# Nanobody mutations at the surface of a xylanase inhibitor domain-containing protein

The target is a xylanase inhibitor N-terminal domain-containing protein from the BOP clade of grasses, and the sequence used may be just one domain of it. The site is a patch of strands and surrounding loops that mixes aromatic, aliphatic and polar side chains. The binder is a 116-residue nanobody.

Target sequence: MESKLQIISAFLLLFCLCRRGEALCSLSDLVVTQTTVPGQIADEPFYHVTVENRCICTQTDVKLSCAGFDSPMHVDPSIIRRDGDLCTLNDGGPVTNDRTVSFYYAGKTRVSFAPVSSTISCS

Starting nanobody: QVQLQESGGGLVQAGGSLRLSCAASGNISSFNFMGWYRQAPGKEREFVAGIFNGNTNYADSVKGRFTISRDNAKNTVYLQMNSLKPEDTAVYYCAAQRYGGAYDYWGQGTQVTVSS

Computed backbone of the complex, before any changes:
């Protein structure tokens, strides 16, 4: 009896914290890091891109700017899919506070991946 | 969840050879990427070699000396390291990413020490 009340109280606290976190969370909590991987694929430089979510609330439907993204190496479209100058990350799936999303690509020039939009979910 | 288990590290004299293995456990049918990174004391982790959808890639510092290979049926990647140099001394980490998944998985690392 007493432990069920404690569990329910913890759920209510987590719900309140998530809503407050949602009010404080923004697109700028998505941090994109890109490093050059030594070596080449198809005679083009090779890169590793990571997307970290620094907010406790999950961000979904993440779109990155990706003008010029045209990798001769096949990149799984469920990880990053281009539509014009926008790319959908993780097929619209979650980027959580505790899991980075990453992908590798090759290209003659470095692509400037930057967050454009997301949906913030604090539940 | 993917767990990666490295083996084959150790102490070796310069000019010698080692073969590292990394076996994946868990529910995995295929990987988009499997490969090796290394980290020397006081340095950032750096890419060594990897297999990306059947294409191999090597850091310039190891080309011609290291060979990566993969047994897809066992979800295991191997790193054959020949003509080892003291500069190759580092903790070697296996890394992997599943097809259809966007998350990197990392092993615990295995120490390689090359004495002069």
């Amino acid at each position: 009896m007493e432990s069920k009340l404690q569990i329910i109280s913890a759920f209510l606290l987590l719900f309140c914290l998530c809503r407050r976190g949602e009010a404080l969370c923004s697109l700028s909590d998505l941090v994109v890091t890109q490093t050059t991987v030594p070596g080449q694929i198809a005679d083009e430089p090779f890169y590793h891109v990571t997307v970290e979510n620094r907010c406790i609330c999950t961000q979904t439907d993440v779109k990155l700017s990706c003008a010029g993204f045209d990798s001769p190496m096949h990149v799984d479209p469920s990880i990053i899919r281009r539509d014009g100058d926008l790319c959908t990350l993780n097929d619209g799936g979650p980027v959580t506070n505790d899991r980075t999303v990453s992908f590798y690509y090759a290209g003659k020039t470095r692509v400037s991946f930057a967050p454009v939009s997301s949906t913030i979910s604090c539940s | 969840q993917v767990q990666l288990q490295e083996s084959g590290g150790g102490l070796v004299q310069a000019g010698g050879s080692l073969r590292l293995s990394c076996a994946a456990s868990g529910n995995i049918s295929s990987f988009n990427f499997m490969g090796w990174y290394r980290q020397a004391p006081g340095k950032e982790r750096e890419f060594v070699a990897g297999i990306f959808n059947g294409n191999t890639n090597y850091a310039d510092s190891v080309k011609g000396r290291f060979t990566i290979s993969r047994d897809n049926a066992k979800n295991t990647v191997y790193l054959q390291m020949n003509s080892l140099k003291p500069e190759d001394t580092a903790v070697y980490y296996c890394a992997a990413q599943r097809y259809g998944g966007a998350y990197d998985y990392w092993g615990q690392g295995t120490q390689v020490t090359v004495s002069s």

Numbering is sequential along each chain and follows no antibody scheme. Every structure and effect here is a computer prediction, with nothing measured in the laboratory. Each step mutates the current lead, the best nanobody so far, and is compared with it.

## 1. p.Tyr103Ile

Tyr103, in the binder's CDR3, hydrogen-bonds to the backbone of target Pro94 and rests against target Arg99 and Val101. Introducing p.Tyr103Ile is predicted to be harmful, and the starting design remains the current lead. The variant has no reliable pose. Isoleucine lacks both the hydroxyl and the broad ring, so it probably cannot cover the same surface.

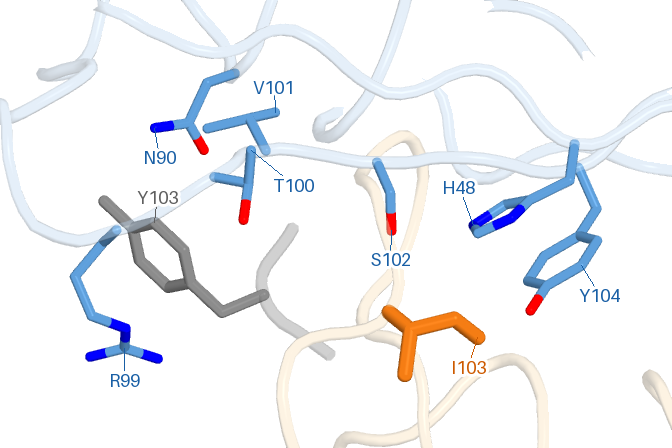
The p.Tyr103Ile variant is overlaid on the earlier pose near target Arg99 and Val101, with the old side chain gray, the new one orange and target residues blue. Here and below, any dashes link polar atoms that lie close in one sampled model; some don't hold up in repeat predictions, and the text doesn't count them.

## 2. p.Ala59Thr

The mutation p.Ala59Thr enlarges a CDR2 residue that only grazes target Pro38. It is predicted to be harmless but brings no gain, and is not kept. Threonine does settle against Pro38, though this extra contact apparently counts for little.

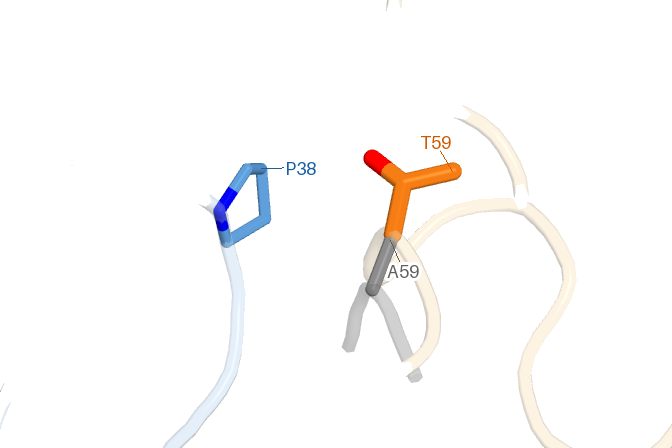
Binder p.Ala59Thr is shown beside target Pro38.

## 3. p.Asn53Gly, p.Ala59Phe and p.Tyr103Thr

This step combines p.Asn53Gly, p.Ala59Phe and p.Tyr103Thr. Binder Asn53 hydrogen-bonds to the backbone of target His74, Ala59 skims target Pro38, and Tyr103 contacts target Pro94, Arg99 and Val101. The variant underperforms in silico and is dropped. Its placement is uncertain. Losing the tyrosine could suffice, given step 1, but the three effects cannot be separated.

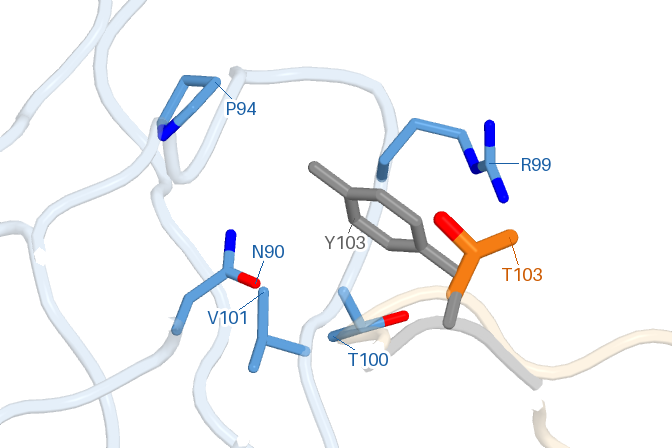
Binder p.Tyr103Thr is overlaid on the earlier pose near target Pro94, Arg99 and Val101.

## 4. p.Asn53Asp

Here p.Asn53Asp puts a carboxylate in place of the CDR2 amide that bonds to the target's His74 backbone. The variant is about as likely to bind, by the model, and the current lead stands. Asp53 makes no consistent target contact, which suggests that the original hydrogen bond is dispensable.

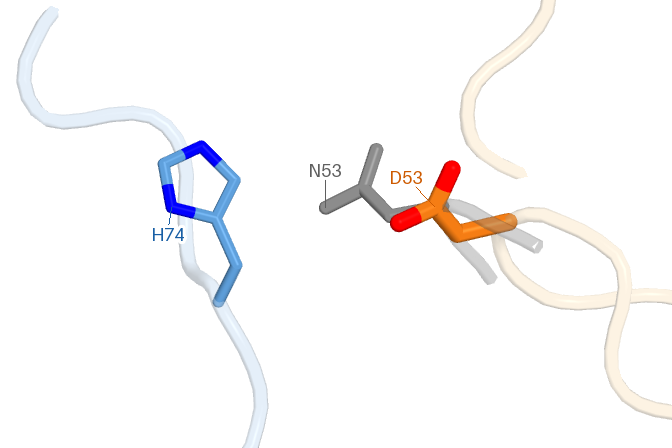
Binder p.Asn53Asp is shown with target His74.

## 5. p.Phe52Lys, p.Asn53Arg and p.Tyr105Glu

Three charges enter through p.Phe52Lys, p.Asn53Arg and p.Tyr105Glu. Binder Phe52 lies against target Phe46, Met73 and Tyr104, while Asn53 and Tyr105 hydrogen-bond to target His74 and Arg99, respectively. The combination is predicted to be harmful and is discarded. No dependable pose emerges. Placing lysine in a hydrophobic cluster is a plausible cause, although it is not tested alone.

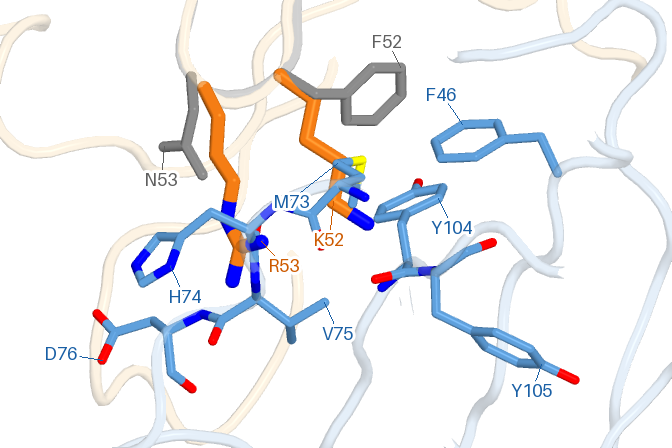
Binder p.Phe52Lys and p.Asn53Arg are overlaid on the earlier pose near target Phe46, Met73, His74 and Tyr104.

## 6. p.Gln97Ile, p.Tyr99His and p.Ala102Tyr

CDR3 receives p.Gln97Ile, p.Tyr99His and p.Ala102Tyr. Gln97 hydrogen-bonds to the side chain and backbone of target Ser102, and Tyr99 leans on target Asp76. Binder Ala102 sits against target Ile79, Asn90 and Val101 and pairs its backbone with that of Ser102.

This variant is less likely to bind, by the model, and is set aside. It cannot be placed with confidence. Isoleucine cannot reproduce the glutamine's side-chain bonds, and tyrosine may overfill the alanine's space, but neither explanation is isolated.

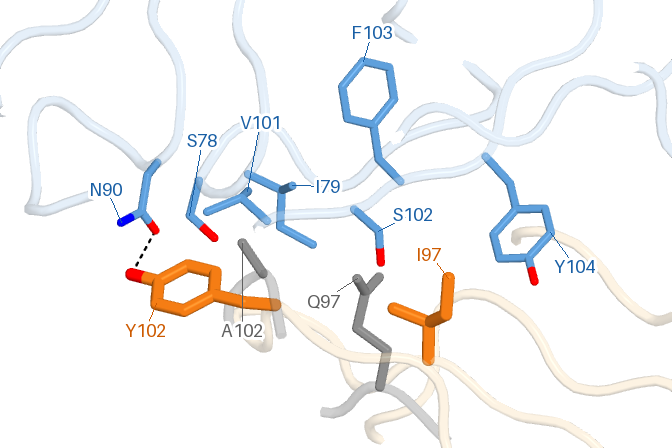
Binder p.Ala102Tyr and p.Gln97Ile are shown with target Ile79, Asn90, Val101 and Ser102.

## 7. p.Gly101Ser

Gly101 in CDR3 only brushes target Ile79, and p.Gly101Ser gives it a small polar side chain. The variant outperforms in silico and becomes the current lead. Serine makes just glancing contact with target Ser78 and Ile79, too little to explain the gain. It may instead limit the loop's flexibility.

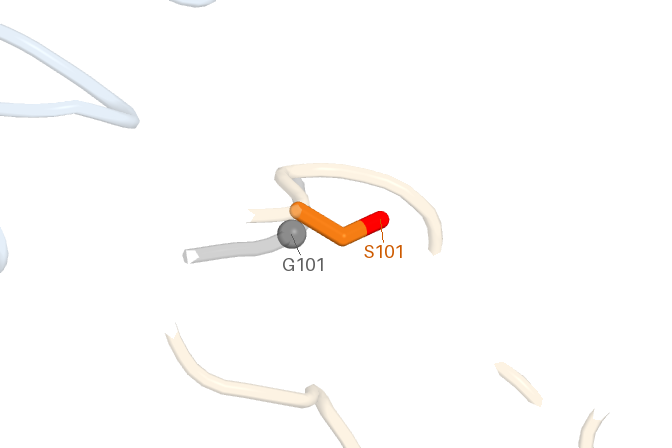
Binder p.Gly101Ser is shown with no target residue close enough to be drawn.

## 8. p.Asp104Ile

The mutation p.Asp104Ile replaces a CDR3 carboxylate that hydrogen-bonds to target Ser102. It is predicted to be very harmful, so the current lead is unchanged. The variant has no trustworthy pose. In this background, removing the polar partner of Ser102 may unsettle CDR3 against the target strand.

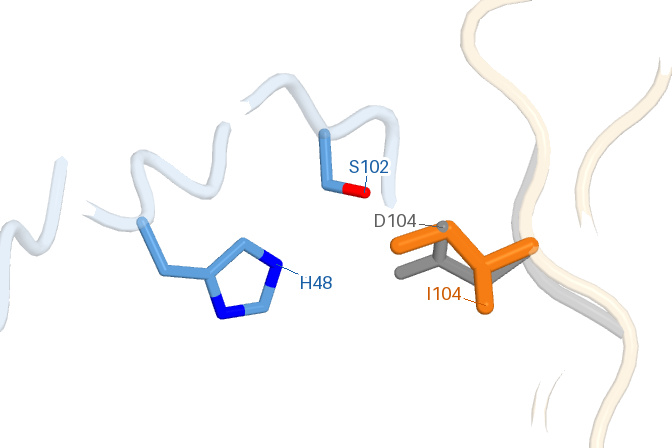
Binder p.Asp104Ile is overlaid on the earlier pose near target His48 and Ser102.

## 9. p.Phe52Tyr, p.Tyr103His and p.Asp104Lys

The mutations are p.Phe52Tyr, p.Tyr103His and p.Asp104Lys. Binder Phe52 meets target Phe46, Met73 and Tyr104; Tyr103 meets target Pro94, Arg99 and Val101; and Asp104 bonds to target Ser102. The result is far less likely to bind, by the model, and is rejected. Its pose is unresolved. Replacing either CDR3 residue has already been costly, so the added hydroxyl at position 52 cannot be judged.

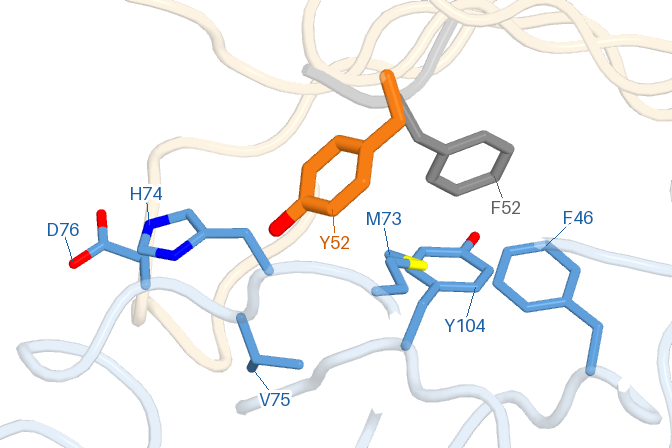
Binder p.Phe52Tyr is overlaid on the earlier pose near target Phe46, Met73 and Tyr104.

## 10. p.Asn57Val

Next, p.Asn57Val alters CDR2. Asn57 initially hydrogen-bonds to the backbone of target Gln40, but in the current lead it only skims the target's Val37 to Ile41 loop and Phe46. The mutation is predicted to be helpful and is carried forward.

Valine nestles against target Gly39, Ile41 and Phe46, a largely nonpolar surface that probably suits it better than an amide. Binder Asn32 in CDR1 also gains packing and a hydrogen bond with target Asp76, which may contribute.

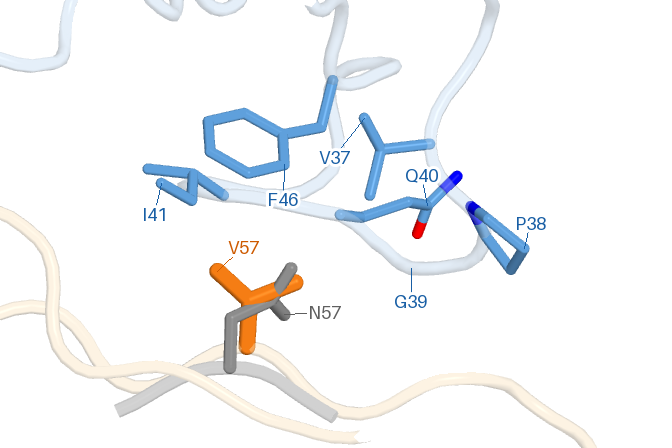
Binder p.Asn57Val is shown with target Gly39, Ile41 and Phe46.

## 11. p.Asn55Asp

With p.Asn55Asp, a CDR2 residue resting on target Ile41 acquires a negative charge. The variant performs comparably in silico and is not adopted. Aspartate keeps only a light touch on Ile41, so close packing here seems unnecessary.

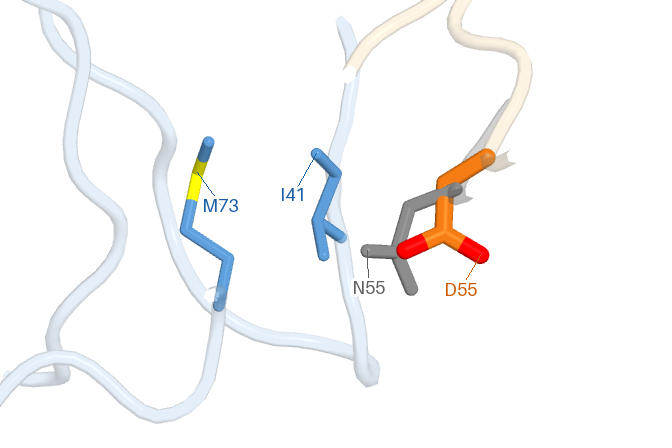
Binder p.Asn55Asp is shown with target Ile41 and Met73.

## 12. p.Tyr99Trp

Binder Tyr99 lies against target Asp76, and p.Tyr99Trp enlarges its ring. The change is predicted to be harmless, with no advantage over the current lead, which stays. Tryptophan spreads across target His74, Asp76 and Pro77, but covering more of this fairly polar loop apparently adds little.

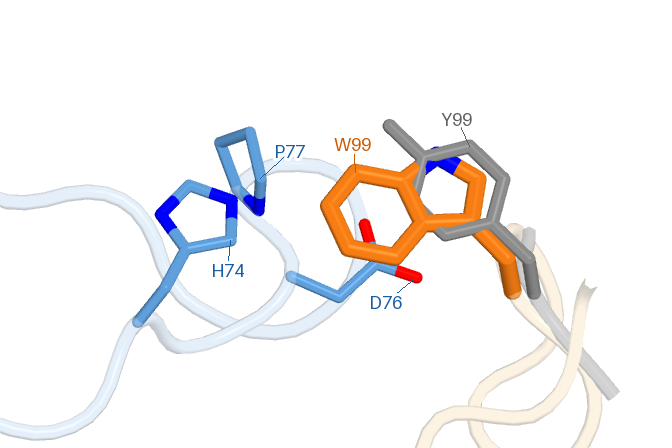
Binder p.Tyr99Trp is shown with target His74, Asp76 and Pro77.

## 13. p.Asn32Lys, p.Val57Tyr and p.Tyr99Arg

This step introduces p.Asn32Lys, p.Val57Tyr and p.Tyr99Arg. Binder Asn32 and Tyr99 both contact target Asp76, the former with a hydrogen bond, while Val57 sits on target Gly39, Ile41 and Phe46. The variant underperforms in silico and is not retained.

Neither new positive charge pairs with Asp76: Lys32 grazes target Ile79, and Arg99 has no lasting contact. Tyr57 covers target Val37, Pro38, Gly39 and Phe46 but leaves Ile41. New hydrogen bonds join binder Tyr37 to target His48 and binder Tyr103 to target Asn90. These may fail to offset the lost Asp76 contacts, though no single mutation can be blamed.

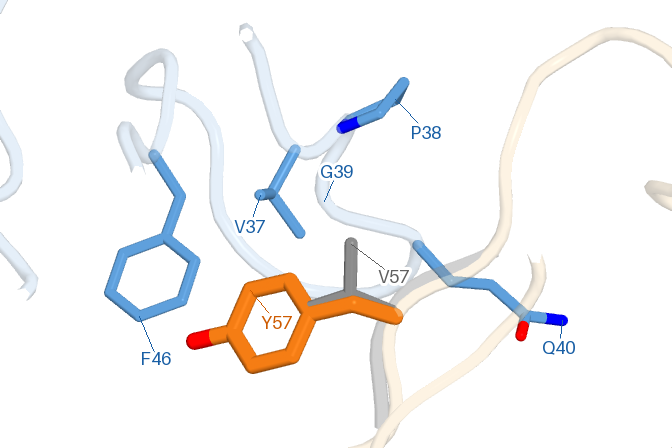
Binder p.Val57Tyr is shown near target Val37, Pro38, Gly39 and Phe46, with the old binder overlaid on the new pose.

## 14. p.Ala59Val

The mutation p.Ala59Val adds nonpolar bulk where binder Ala59 just reaches target Pro38. The variant is no more or less likely to bind, by the model, and alanine stays. Valine packs against the proline much as threonine does, again suggesting a tolerant position with little to offer.

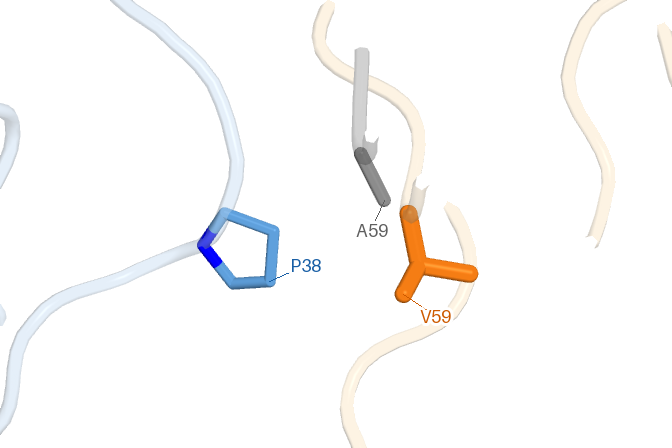
Binder p.Ala59Val is shown beside target Pro38.

## 15. p.Asn55Asp, p.Tyr99Lys and p.Asp104Ile

Here p.Asn55Asp, p.Tyr99Lys and p.Asp104Ile are made together. Binder Asn55 rests on target Ile41, Tyr99 rests on target Asp76, and Asp104 hydrogen-bonds to target Ser102. The combination is predicted to be helpful, and all three enter the current lead.

Asp55 now hydrogen-bonds to target His74, Lys99 only brushes Asp76, and Ile104 lies against target Ser102 and Tyr104. On their own, p.Asn55Asp is neutral and p.Asp104Ile is strongly unfavorable, the latter in a lead without Val57. Nonpolar packing may be able to replace the Ser102 bond when its surroundings allow, but the enabling change is not identified.

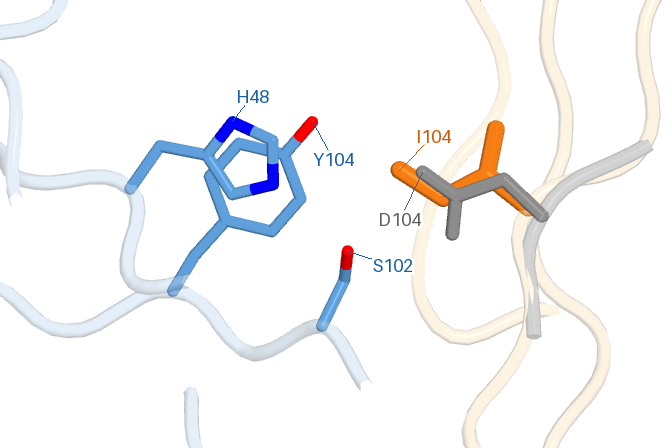
Binder p.Asp104Ile is shown with target His48, Ser102 and Tyr104.

## 16. p.Asn32Phe

Binder Asn32 packs against target Asp76 and hydrogen-bonds to it; p.Asn32Phe substitutes an aromatic ring. The variant underperforms severely in silico and is dropped. No convincing pose is found. Phenylalanine probably crowds the carboxylate while offering it no hydrogen bond, consistent with the poor result when lysine occupies this position in step 13.

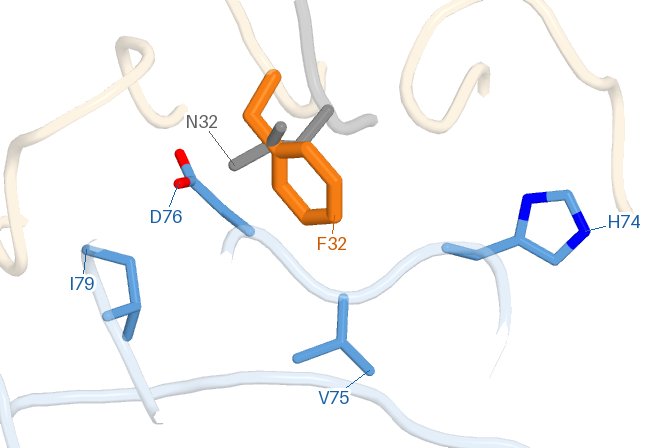
Binder p.Asn32Phe is shown with target His74, Asp76 and Ile79.

## 17. p.Asn53Asp and p.Arg98Pro

This step pairs p.Asn53Asp with p.Arg98Pro. Binder Asn53 now only grazes target His74, and Arg98 in CDR3 has no regular target contact. The variant is more likely to bind, by the model, and becomes the current lead.

Asp53 still skims His74, Pro98 makes no consistent contact, and binder Ala102 loses its packing on target Ile79, so contacts do not explain the gain. Proline may stiffen CDR3, but the aspartate's neutral result in step 4 comes from a different background, leaving the credit unassigned.

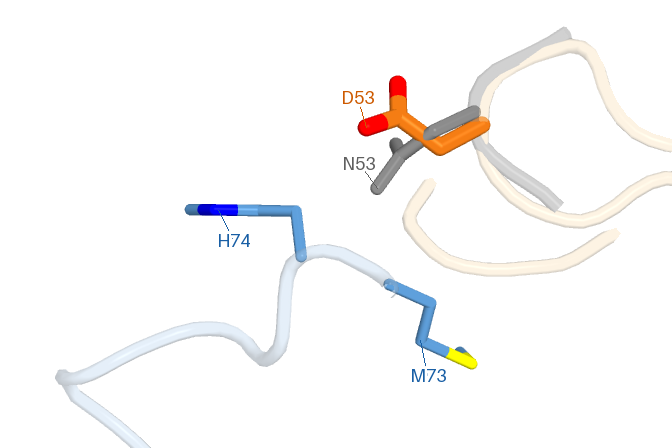
Binder p.Asn53Asp is shown with target Met73 and His74.

## The best design

The best nanobody carries p.Asn53Asp, p.Asn55Asp, p.Asn57Val, p.Arg98Pro, p.Tyr99Lys, p.Gly101Ser and p.Asp104Ile. It far outperforms the starting design in silico, although its predicted interface is only moderately confident.

Final nanobody: QVQLQESGGGLVQAGGSLRLSCAASGNISSFNFMGWYRQAPGKEREFVAGIFDGDTVYADSVKGRFTISRDNAKNTVYLQMNSLKPEDTAVYYCAAQPKGSAYIYWGQGTQVTVSS

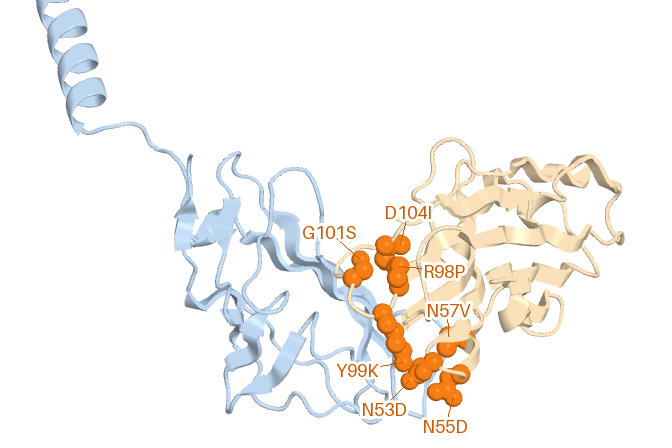
The whole final complex is shown with the target pale blue, the binder pale orange and side chains that differ from the start as orange spheres.

## What the predictions favor

The predictions favor nonpolar cover for target Ile41, Phe46, Met73 and Tyr104, supplied by binder Phe33, Phe52 and a compact Val57. In the framework, Phe47 covers target Val37 and Pro38, and Tyr37 hydrogen-bonds to target Tyr104. Of these binder positions, only 57 is tested alone.

Target Asp76 appears to want hydrogen-bond donors, here binder Asn32 and the Gly100 backbone. The backbone of target Ser102 bonds to binder Gln97 and to the backbone of a small Ala102, while binder Tyr103 ends up against target Arg99 and Thr100. Serine is preferred to glycine at binder position 101. Isoleucine at 104 suits the later design but is strongly disfavored in an earlier one.

The predictions argue against a bulky nonpolar residue at binder position 32 and against replacing Tyr103. Less certainly, they discourage charge at 52 and bulk at 102. Extra packing from position 59 or 99 brings no predicted benefit by itself.